# Substitutions in a minibinder against the repressor yvoA

The target was the HTH-type transcriptional repressor yvoA from Clostridia.

Target sequence: MYEKLVVVDKMSHKPIYEQIVEQIQNLVITEVLKSDEMIPSVRNLSRECGTNPNTVQKAYNELERMGITYSVPGVGRYVSCNAKEVVQKLMSTSNSELKAIVEKLKLSGMTIDEIIDKVKLFYGGEHND

Starting binder sequence: SRAVRALKRAIEDYAKFQKRLRKEFLEEVKAGKNPQEVYSRVLGEMSAGLPAVVRAIEEADITGEEQAALGIELVAKQQQAVRELRRLLKENQ

This is the structural model for those sequences.
């Protein structure tokens, strides 16, 4: 049995193209997808995910804009040689976003314990998101 | 064809550029710079150099078969260069 590269959750509030982008980023940073490795075509990935090819195209365009992938005419799309470093840099800005979210929750009256409980819930992937 | 020969030259020039970058890696590490920091910068330079060659292949008046063959050659050069740089990093940590 071959494992699917990307699995989308059509019931999520997160747009499907963003789910694809994030899952590719995770595969890159964990080196499941390696430097200069070919990724599936838009057609193949859309068939695997059961999603609109235009949605996959939007995700691939975003990955290319970020510098995580590149296209080779007549051949396909590949992981950039520095993709892991690009993703690591993007993830480091997430600390600033976390700080901003925590500050906003604090201003709304949420206690530190309530915030920690939500973080544990989300990190564990529970249904209460 | 003339276009294909020019593109093969461009791919070879890119491979020579990659080789110069690997030599710079070794020189900078020998001079005491942090190998991981030099590695990350050199990878970024390799990645930044690739689009110009890809665009030249894309825009050339050549067949799709010629385009694909040149693209495969370019990726092979890129893969080789990255493998060599990673080997150098491993040897110098």
């Amino acid at each position: 049995m071959y494992e699917k590269l990307v699995v989308v959750d059509k019931m999520s509030h997160k747009p499907i193209y963003e789910q694809i982008v994030e899952q590719i980023q995770n595969l890159v940073i964990t080196e499941v997808l390696k430097s200069d490795e070919m990724i599936p075509s838009v057609r193949n990935l859309s068939r695997e995910c059961g999603t609109n090819p235009n949605t996959v195209q939007k995700a691939y365009n975003e990955l290319e804009r970020m510098g995580i992938t590149y296209s080779v005419p007549g051949v396909g799309r590949y992981v950039s040689c520095n993709a892991k470093e690009v993703v690591q840099k993007l993830m480091s800005t997430s600390n600033s976003e976390l700080k901003a979210i925590v500050e906003k929750l604090k201003l709304s009256g949420m206690t530190i314990d309530e915030i920690i409980d939500k973080v544990k819930l989300f990190y564990g992937g529970e249904h209460n998101d | 064809s003339r276009a294909v020969r020019a593109l093969k030259r461009a791919i070879e020039d890119y491979a020579k550029f990659q080789k110069r970058l690997r030599k710079e890696f070794l020189e900078e590490v020998k001079a005491g710079k942090n190998p991981q920091e030099v590695y990350s910068r050199v990878l970024g330079e390799m990645s930044a150099g690739l689009p110009a060659v890809v665009r030249a292949i894309e825009e050339a008046d050549i067949t799709g078969e010629e385009q694909a063959a040149l693209g495969i050659e370019l990726v092979a050069k890129q893969q080789q260069a990255v493998r060599e740089l990673r080997r150098l990093l491993k040897e110098n940590q």

All complexes were modelled, and all binding outcomes were predicted from them rather than measured.

Design 1. The Leu43Met + Val54Ile + Gly71Ser + Val75Ala variant, set against the starting binder, was predicted to be a far weaker binder. On binder helix 2, Leu43 had rested against target Cys81 and Asn82, and Val54 against target Pro73. On helix 3, Gly71 had grazed target Val72 and Val75, while the binder's own Val75 met target Val72 and Tyr78. The variant could not be placed reliably, and no single substitution could be blamed. The starting binder remained the incumbent.

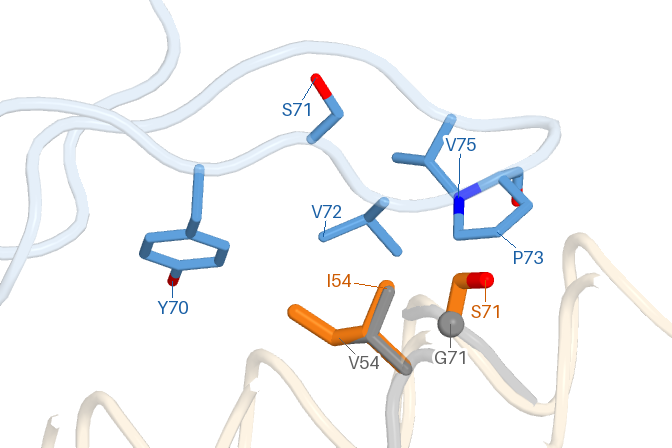
Val54Ile and Gly71Ser overlaid on the earlier pose, with old side chains gray, new ones orange, and target residues, including Tyr70, Val72 and Pro73, blue. Dashes in these pictures mark polar contacts in a single prediction; the text goes by what most predictions agree on, which may be fewer bonds.

Design 2. Tyr39Leu + Gly71Ile + Val75Ala + Gln79Tyr seemed to diminish predicted affinity sharply, and the set was dropped. Binder Gln79, on helix 3, had hydrogen-bonded to the backbone of target Asp36, while Tyr39, on helix 2, only brushed target Glu85. No dependable complex emerged. Losing that hydrogen bond, crowding position 71 or shrinking the hydrophobic side chain at 75 could each have contributed.

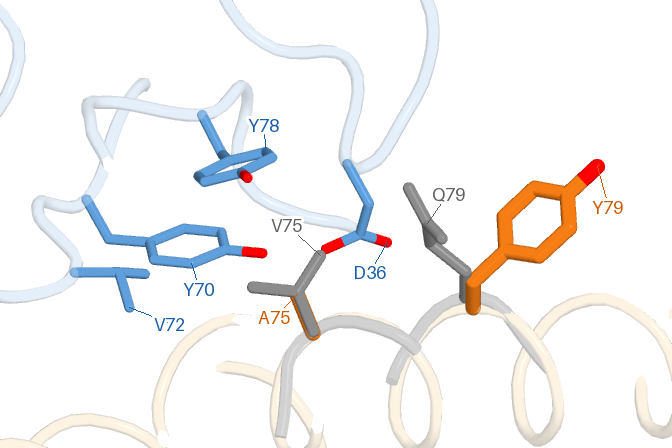
Val75Ala and Gln79Tyr overlaid on the earlier pose, beside target Asp36, Tyr70, Val72 and Tyr78.

Design 3. By the model's reckoning, the Tyr39Lys + Ser40Thr variant was a stronger binder than the incumbent. Both original helix 2 residues had scarcely reached target Glu85. Lys39 now formed a salt bridge with it, and Thr40, a methyl group larger than serine, settled against it. Pairing the acidic side chain with a positive charge was a plausible source of the gain, although neither substitution was tested alone. Both were carried forward in the new incumbent.

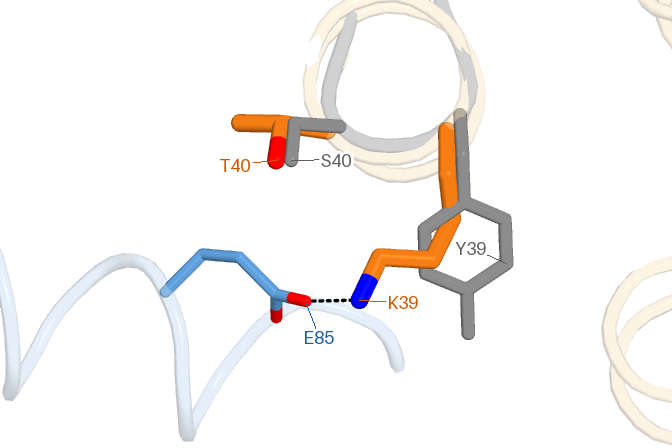
Tyr39Lys and Ser40Thr beside target Glu85.

Design 4. After Glu58Leu + Gln67Thr + Gly71Leu + Arg86Thr, the binder was expected to bind much more loosely. In the incumbent, Glu58 on helix 2 and Gln67 on helix 3 both lay against target Pro73, and Arg86, farther along helix 3, hydrogen-bonded to target Ser35. The variant had no trustworthy placement and was discarded. Threonine was perhaps too short to keep arginine's bond, and leucine may not have fitted where glycine had been.

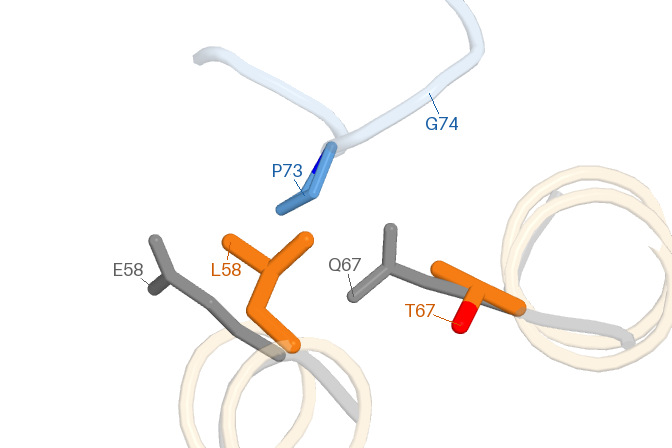
Gln67Thr and Glu58Leu overlaid on the earlier pose, near target Pro73 and Gly74.

Design 5. Once edited by Leu43Thr + Val75Asp + Gln78Asn + Arg86His, the binder was predicted to hold the target far less strongly. The model found no convincing arrangement of the pair, and the incumbent stayed. Aspartate put a charge where binder Val75 had met target Val72 and Tyr78, a largely nonpolar patch where burying a carboxylate would probably be costly. The other substitutions altered the binder's partners for target Cys81, Asn82, Asp36 and Ser35, so the cause remained unresolved.

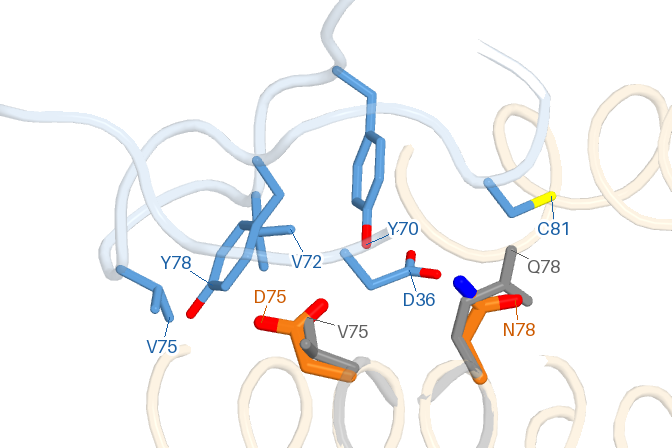
Val75Asp and Gln78Asn overlaid on the earlier pose, with target residues including Asp36, Val72 and Tyr78.

Design 6. In the Thr40Arg + Ser47Trp + Val54Thr + Ile72Trp variant, the computed association with the target was far weaker than in the incumbent. Binder Ser47, on helix 2, had hydrogen-bonded to target Asn82, and Ile72, on helix 3, had leaned on target Val75. Two tryptophans may have been too bulky for these sites, while threonine at 54 added polarity beside target Pro73. Without a reliable complex these stayed inferences, and nothing was kept.

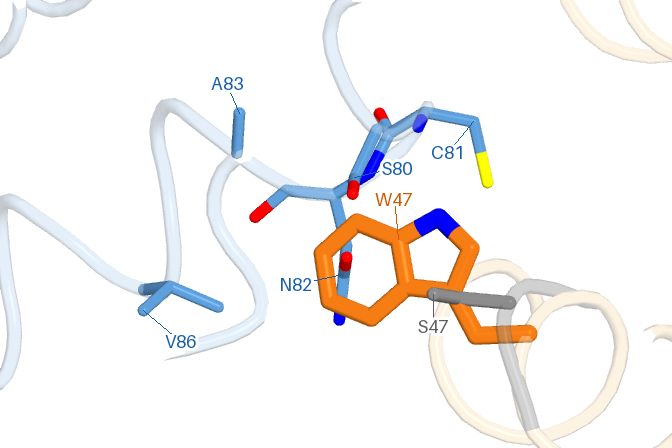
Ser47Trp overlaid on the earlier pose, with target residues including Ser80, Cys81 and Asn82.

Design 7. The Lys39Arg + Leu50Trp + Val75Ile + Gln78Leu variant, set against the incumbent, was modelled as a much weaker binder. Binder Leu50, on helix 2, had sat against target Tyr70, and Gln78, on helix 3, against target Asp36. Tryptophan may have overfilled the first site, and leucine offered no hydrogen-bonding group to the aspartate at the second. The variant's position on the target was too uncertain to check either idea, and it was set aside.

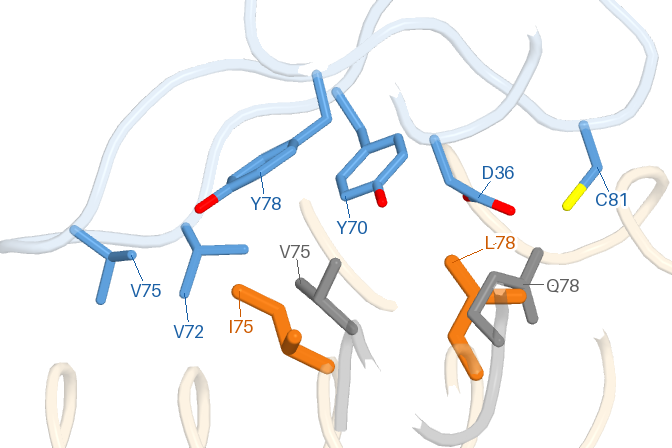
Val75Ile and Gln78Leu with target residues including Asp36, Tyr70, Val72 and Tyr78.

Design 8. Leu43Phe + Gln78Asn appeared to lower computed affinity. Binder Phe43 kept leucine's contacts with target Cys81 and Asn82. Asn78 hydrogen-bonded to target Asp36 and Tyr70, where glutamine had simply rested against Asp36, and binder Met46 gained contact with target Cys81. These contacts did not explain the decline, which showed that extra hydrogen bonds in a model need not mean a better design. The incumbent was retained.

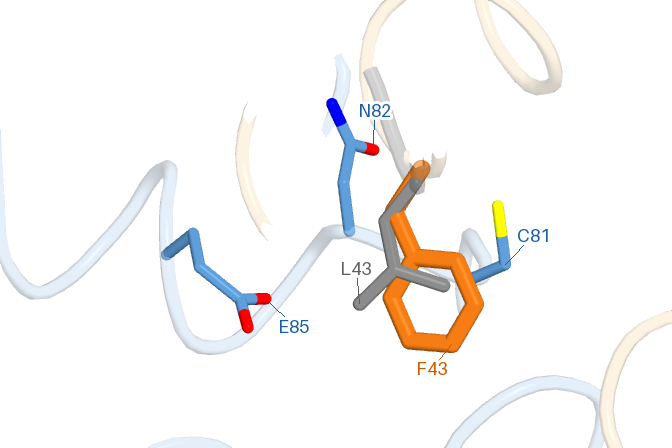
Leu43Phe beside target Cys81, Asn82 and Glu85.

Design 9. By the model's reckoning, the Lys39Arg + Val82Ile variant was about as good a binder as the incumbent. Arg39 preserved the salt bridge to target Glu85, suggesting that either positive side chain could serve. On helix 3, Ile82 pressed against target Cys81, which valine had only skimmed. Binder Gln78 gained a hydrogen bond to target Asp36, while Arg86 lost its bond to target Ser35. The gains and loss may have cancelled, and neither substitution was adopted.

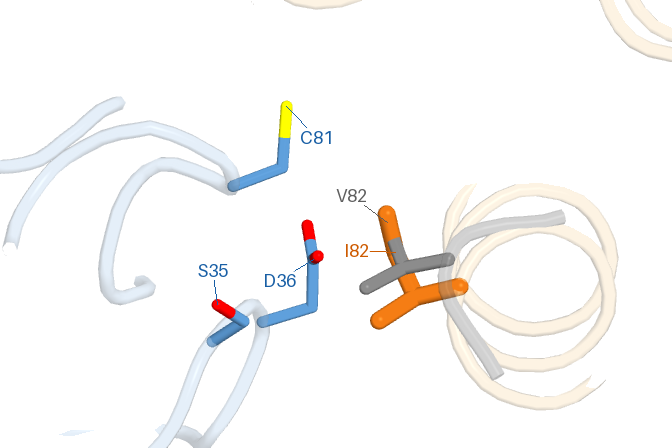
Val82Ile beside target Ser35, Asp36 and Cys81.

Design 10. After Ser47Gln + Val54Ile + Glu58Ala + Gln79Lys, the binder was predicted to bind tighter. Where serine had hydrogen-bonded to target Asn82, the longer Gln47 bonded to the backbone of target Cys81 and lay against Tyr70, Ser80, Cys81 and Asn82. Ile54 kept target Pro73 and also reached Tyr70, and the small Ala58 still touched Pro73. Lys79 gave up the backbone hydrogen bond to target Asp36 but rested against that residue, with a complementary charge though no salt bridge. Elsewhere, binder Gln78 picked up target Cys81, while binder Gln67 and Val75 lost target Pro73 and Val72, respectively. Fuller coverage around target Tyr70 and Cys81 may have outweighed those losses, but the credit belonged to the set, which entered the new incumbent whole.

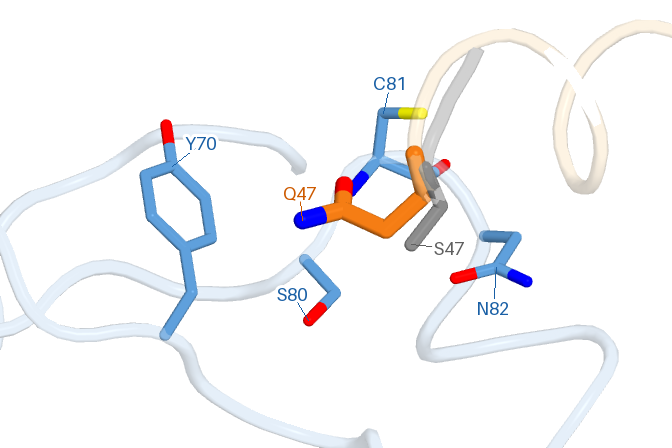
Ser47Gln among target Tyr70, Ser80, Cys81 and Asn82.

Design 11. Edited by Gln36Asn + Ala48Glu, the binder was expected to hold the target about as strongly as the incumbent did. Neither helix 2 position made lasting contact with the target before or after, which probably explained why a shorter amide and an added negative charge mattered little. The pair was not carried forward.

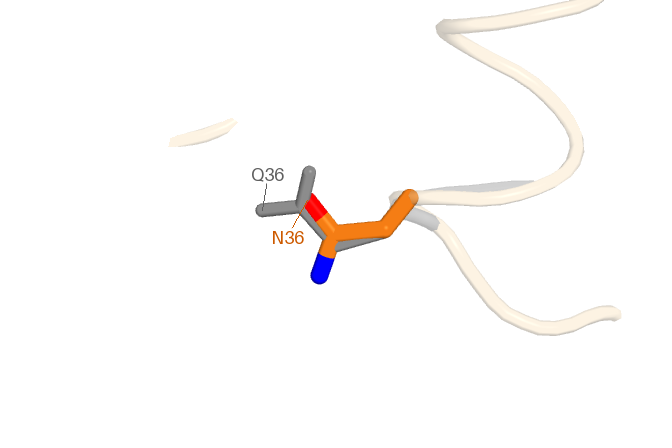
Gln36Asn, with no target residue close enough to be drawn.

Design 12. In the Leu43Ile + Leu50Lys + Val82Phe + Arg86Asn variant, predicted binding was far weaker than in the incumbent. No credible complex was obtained, and the set was rejected. Lysine brought a charge to the site where binder Leu50 had covered target Tyr70, and asparagine may have fallen short of target Ser35. Binder Leu43 and Val82 had both bordered target Cys81, so new branching at one and an aromatic ring at the other might also have spoiled the fit.

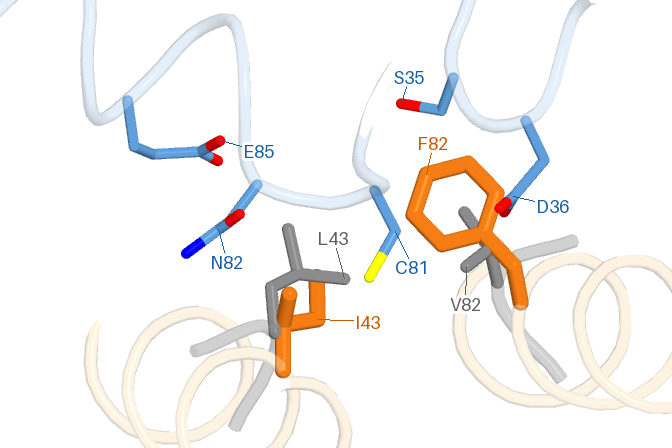
Leu43Ile and Val82Phe with target residues including Asp36, Cys81 and Asn82.

Design 13. The Ala58Val + Gly71Arg + Val75Thr + Val82Gln variant, compared with the incumbent, was computed to be a far weaker binder. Binder Val75 and Val82 had offered nonpolar surfaces to target Tyr78 and Cys81, and both became polar. Arginine added a long, charged side chain where Gly71 had just grazed target Val72. Any of these could have disturbed helix 3's fit, but the model gave no firm placement to inspect. The incumbent stood.

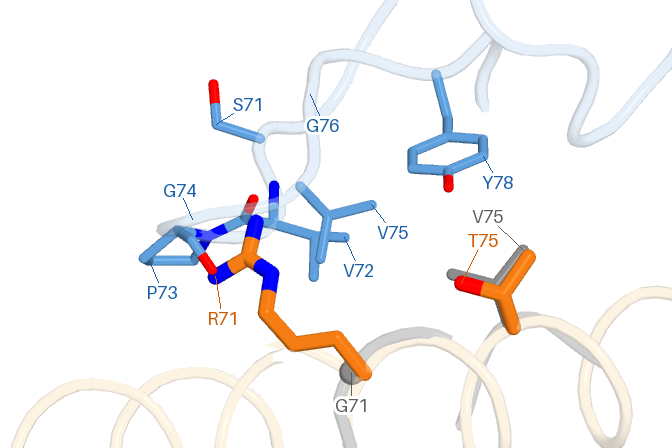
Val75Thr and Gly71Arg overlaid on the earlier pose, with target residues including Val72, Val75 and Tyr78.

Design 14. Met46Phe + Arg87Gln seemed to leave predicted affinity roughly intact. On helix 2, Phe46 made only glancing contact with target Cys81, as methionine had, and position 87 on helix 3 had no stable target partner in either form. Binder Ile54 lost its contact with target Tyr70 without evident cost, hinting that this contact was dispensable. Neither substitution was kept.

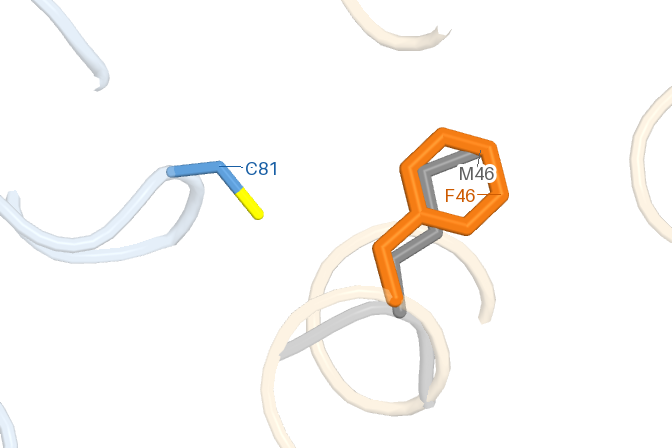
Met46Phe beside target Cys81.

Design 15. In the model's estimation, the Phe17Tyr + Gly64Asp variant bound about as well as the incumbent. Position 17 on helix 1 and position 64 on helix 3 lacked persistent target contacts in both designs, so the new hydroxyl and carboxylate apparently had nothing to engage across the interface. The incumbent was unchanged.

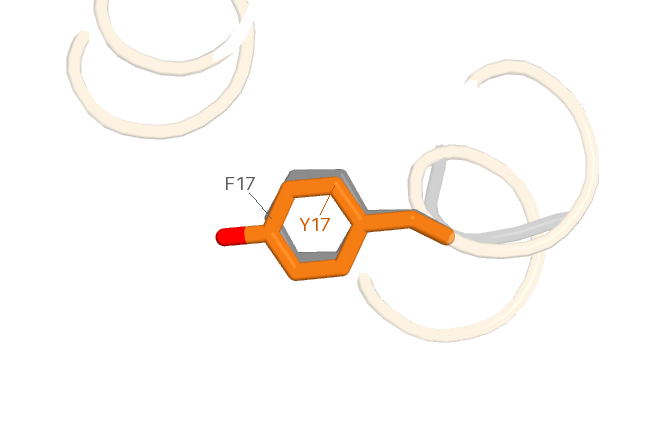
Phe17Tyr, with no target residue near enough to appear.

Design 16. After Ser1Gly + Met46Phe, the binder was predicted to bind much as before. Residue 1, in the binder's terminal loop, made no regular contact with the target. Phe46 again only brushed target Cys81, and Ile54 again lost target Tyr70. The repeat of design 14 pointed to the shared phenylalanine as the likely source of that shift. The variant was not adopted.

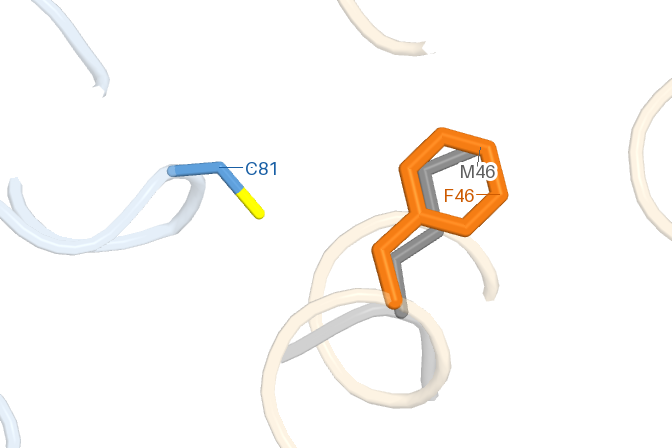
Met46Phe near target Cys81.

Design 17. With Leu50Tyr + Ala68Ser + Val75Ala + Arg86Lys, the binder was expected to bind the target far less strongly. Binder Ala68, on helix 3, had lightly touched target Gly74 and Val75, while binder Leu50, Val75 and Arg86 had engaged target Tyr70, Tyr78 and Ser35, respectively. The complex could not be modelled with confidence, and the set was dropped. As in designs 1 and 2, alanine at 75 may have left a hydrophobic gap, but it was never tested alone.

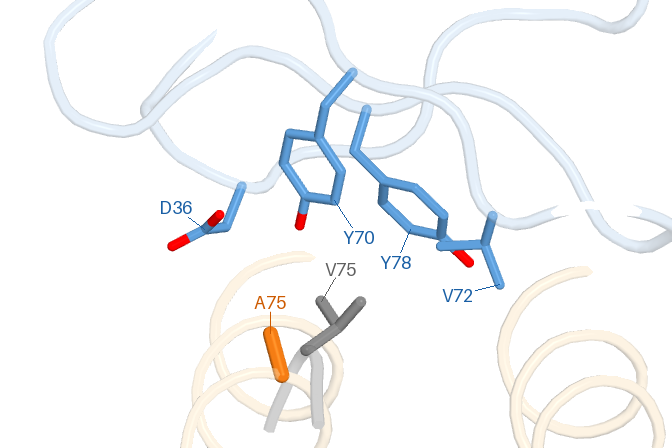
Val75Ala beside target Asp36, Tyr70, Val72 and Tyr78.

The best overall was design 10, which differed from the start by Tyr39Lys + Ser40Thr + Ser47Gln + Val54Ile + Glu58Ala + Gln79Lys. It was predicted to bind more strongly than the starting binder, and its interface was modelled with confidence.

Final binder sequence: SRAVRALKRAIEDYAKFQKRLRKEFLEEVKAGKNPQEVKTRVLGEMQAGLPAVIRAIAEADITGEEQAALGIELVAKQKQAVRELRRLLKENQ

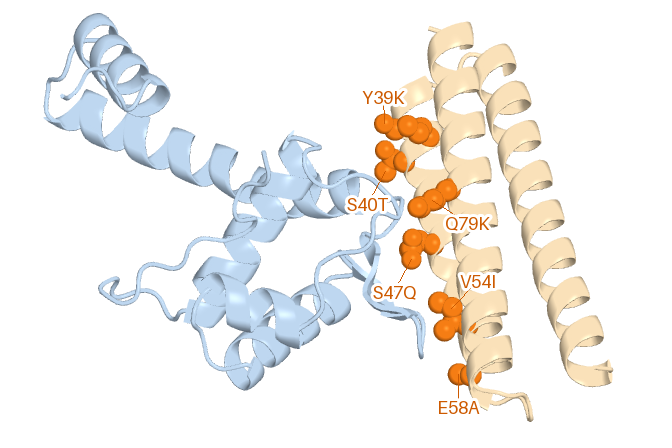
The whole final complex, with the target pale blue, the binder pale orange and the side chains that differ from the start as orange spheres.

The predictions favored an interface carried by binder helices 2 and 3. On helix 2, they favored a positive side chain at 39 with threonine at 40, both facing target Glu85, and leucine at 43 with glutamine at 47 against the target's Cys81 and Asn82 loop. Nonpolar Leu50, Ile54 and Ala58 covered target Tyr70 and Pro73. On helix 3, the favored binder set aliphatic Ile72, Val75 and Val82 against target Val75, Tyr78 and Cys81, respectively. Polar Gln78 and Lys79 met target Asp36, and the long Arg86 hydrogen-bonded to target Ser35.

The predictions argued against replacing binder Leu43, Leu50, Gly71, Val75 or Arg86, since every design that did so fared worse. Designs that put large aromatic rings at established contacts, or polar groups at the hydrophobic ones, also fared worse. These substitutions always came in groups, so the cautions applied most firmly to the combinations tried. Substitutions confined to positions with little or no target contact at 1, 17, 36, 46, 48, 64 and 87 left predicted binding about the same.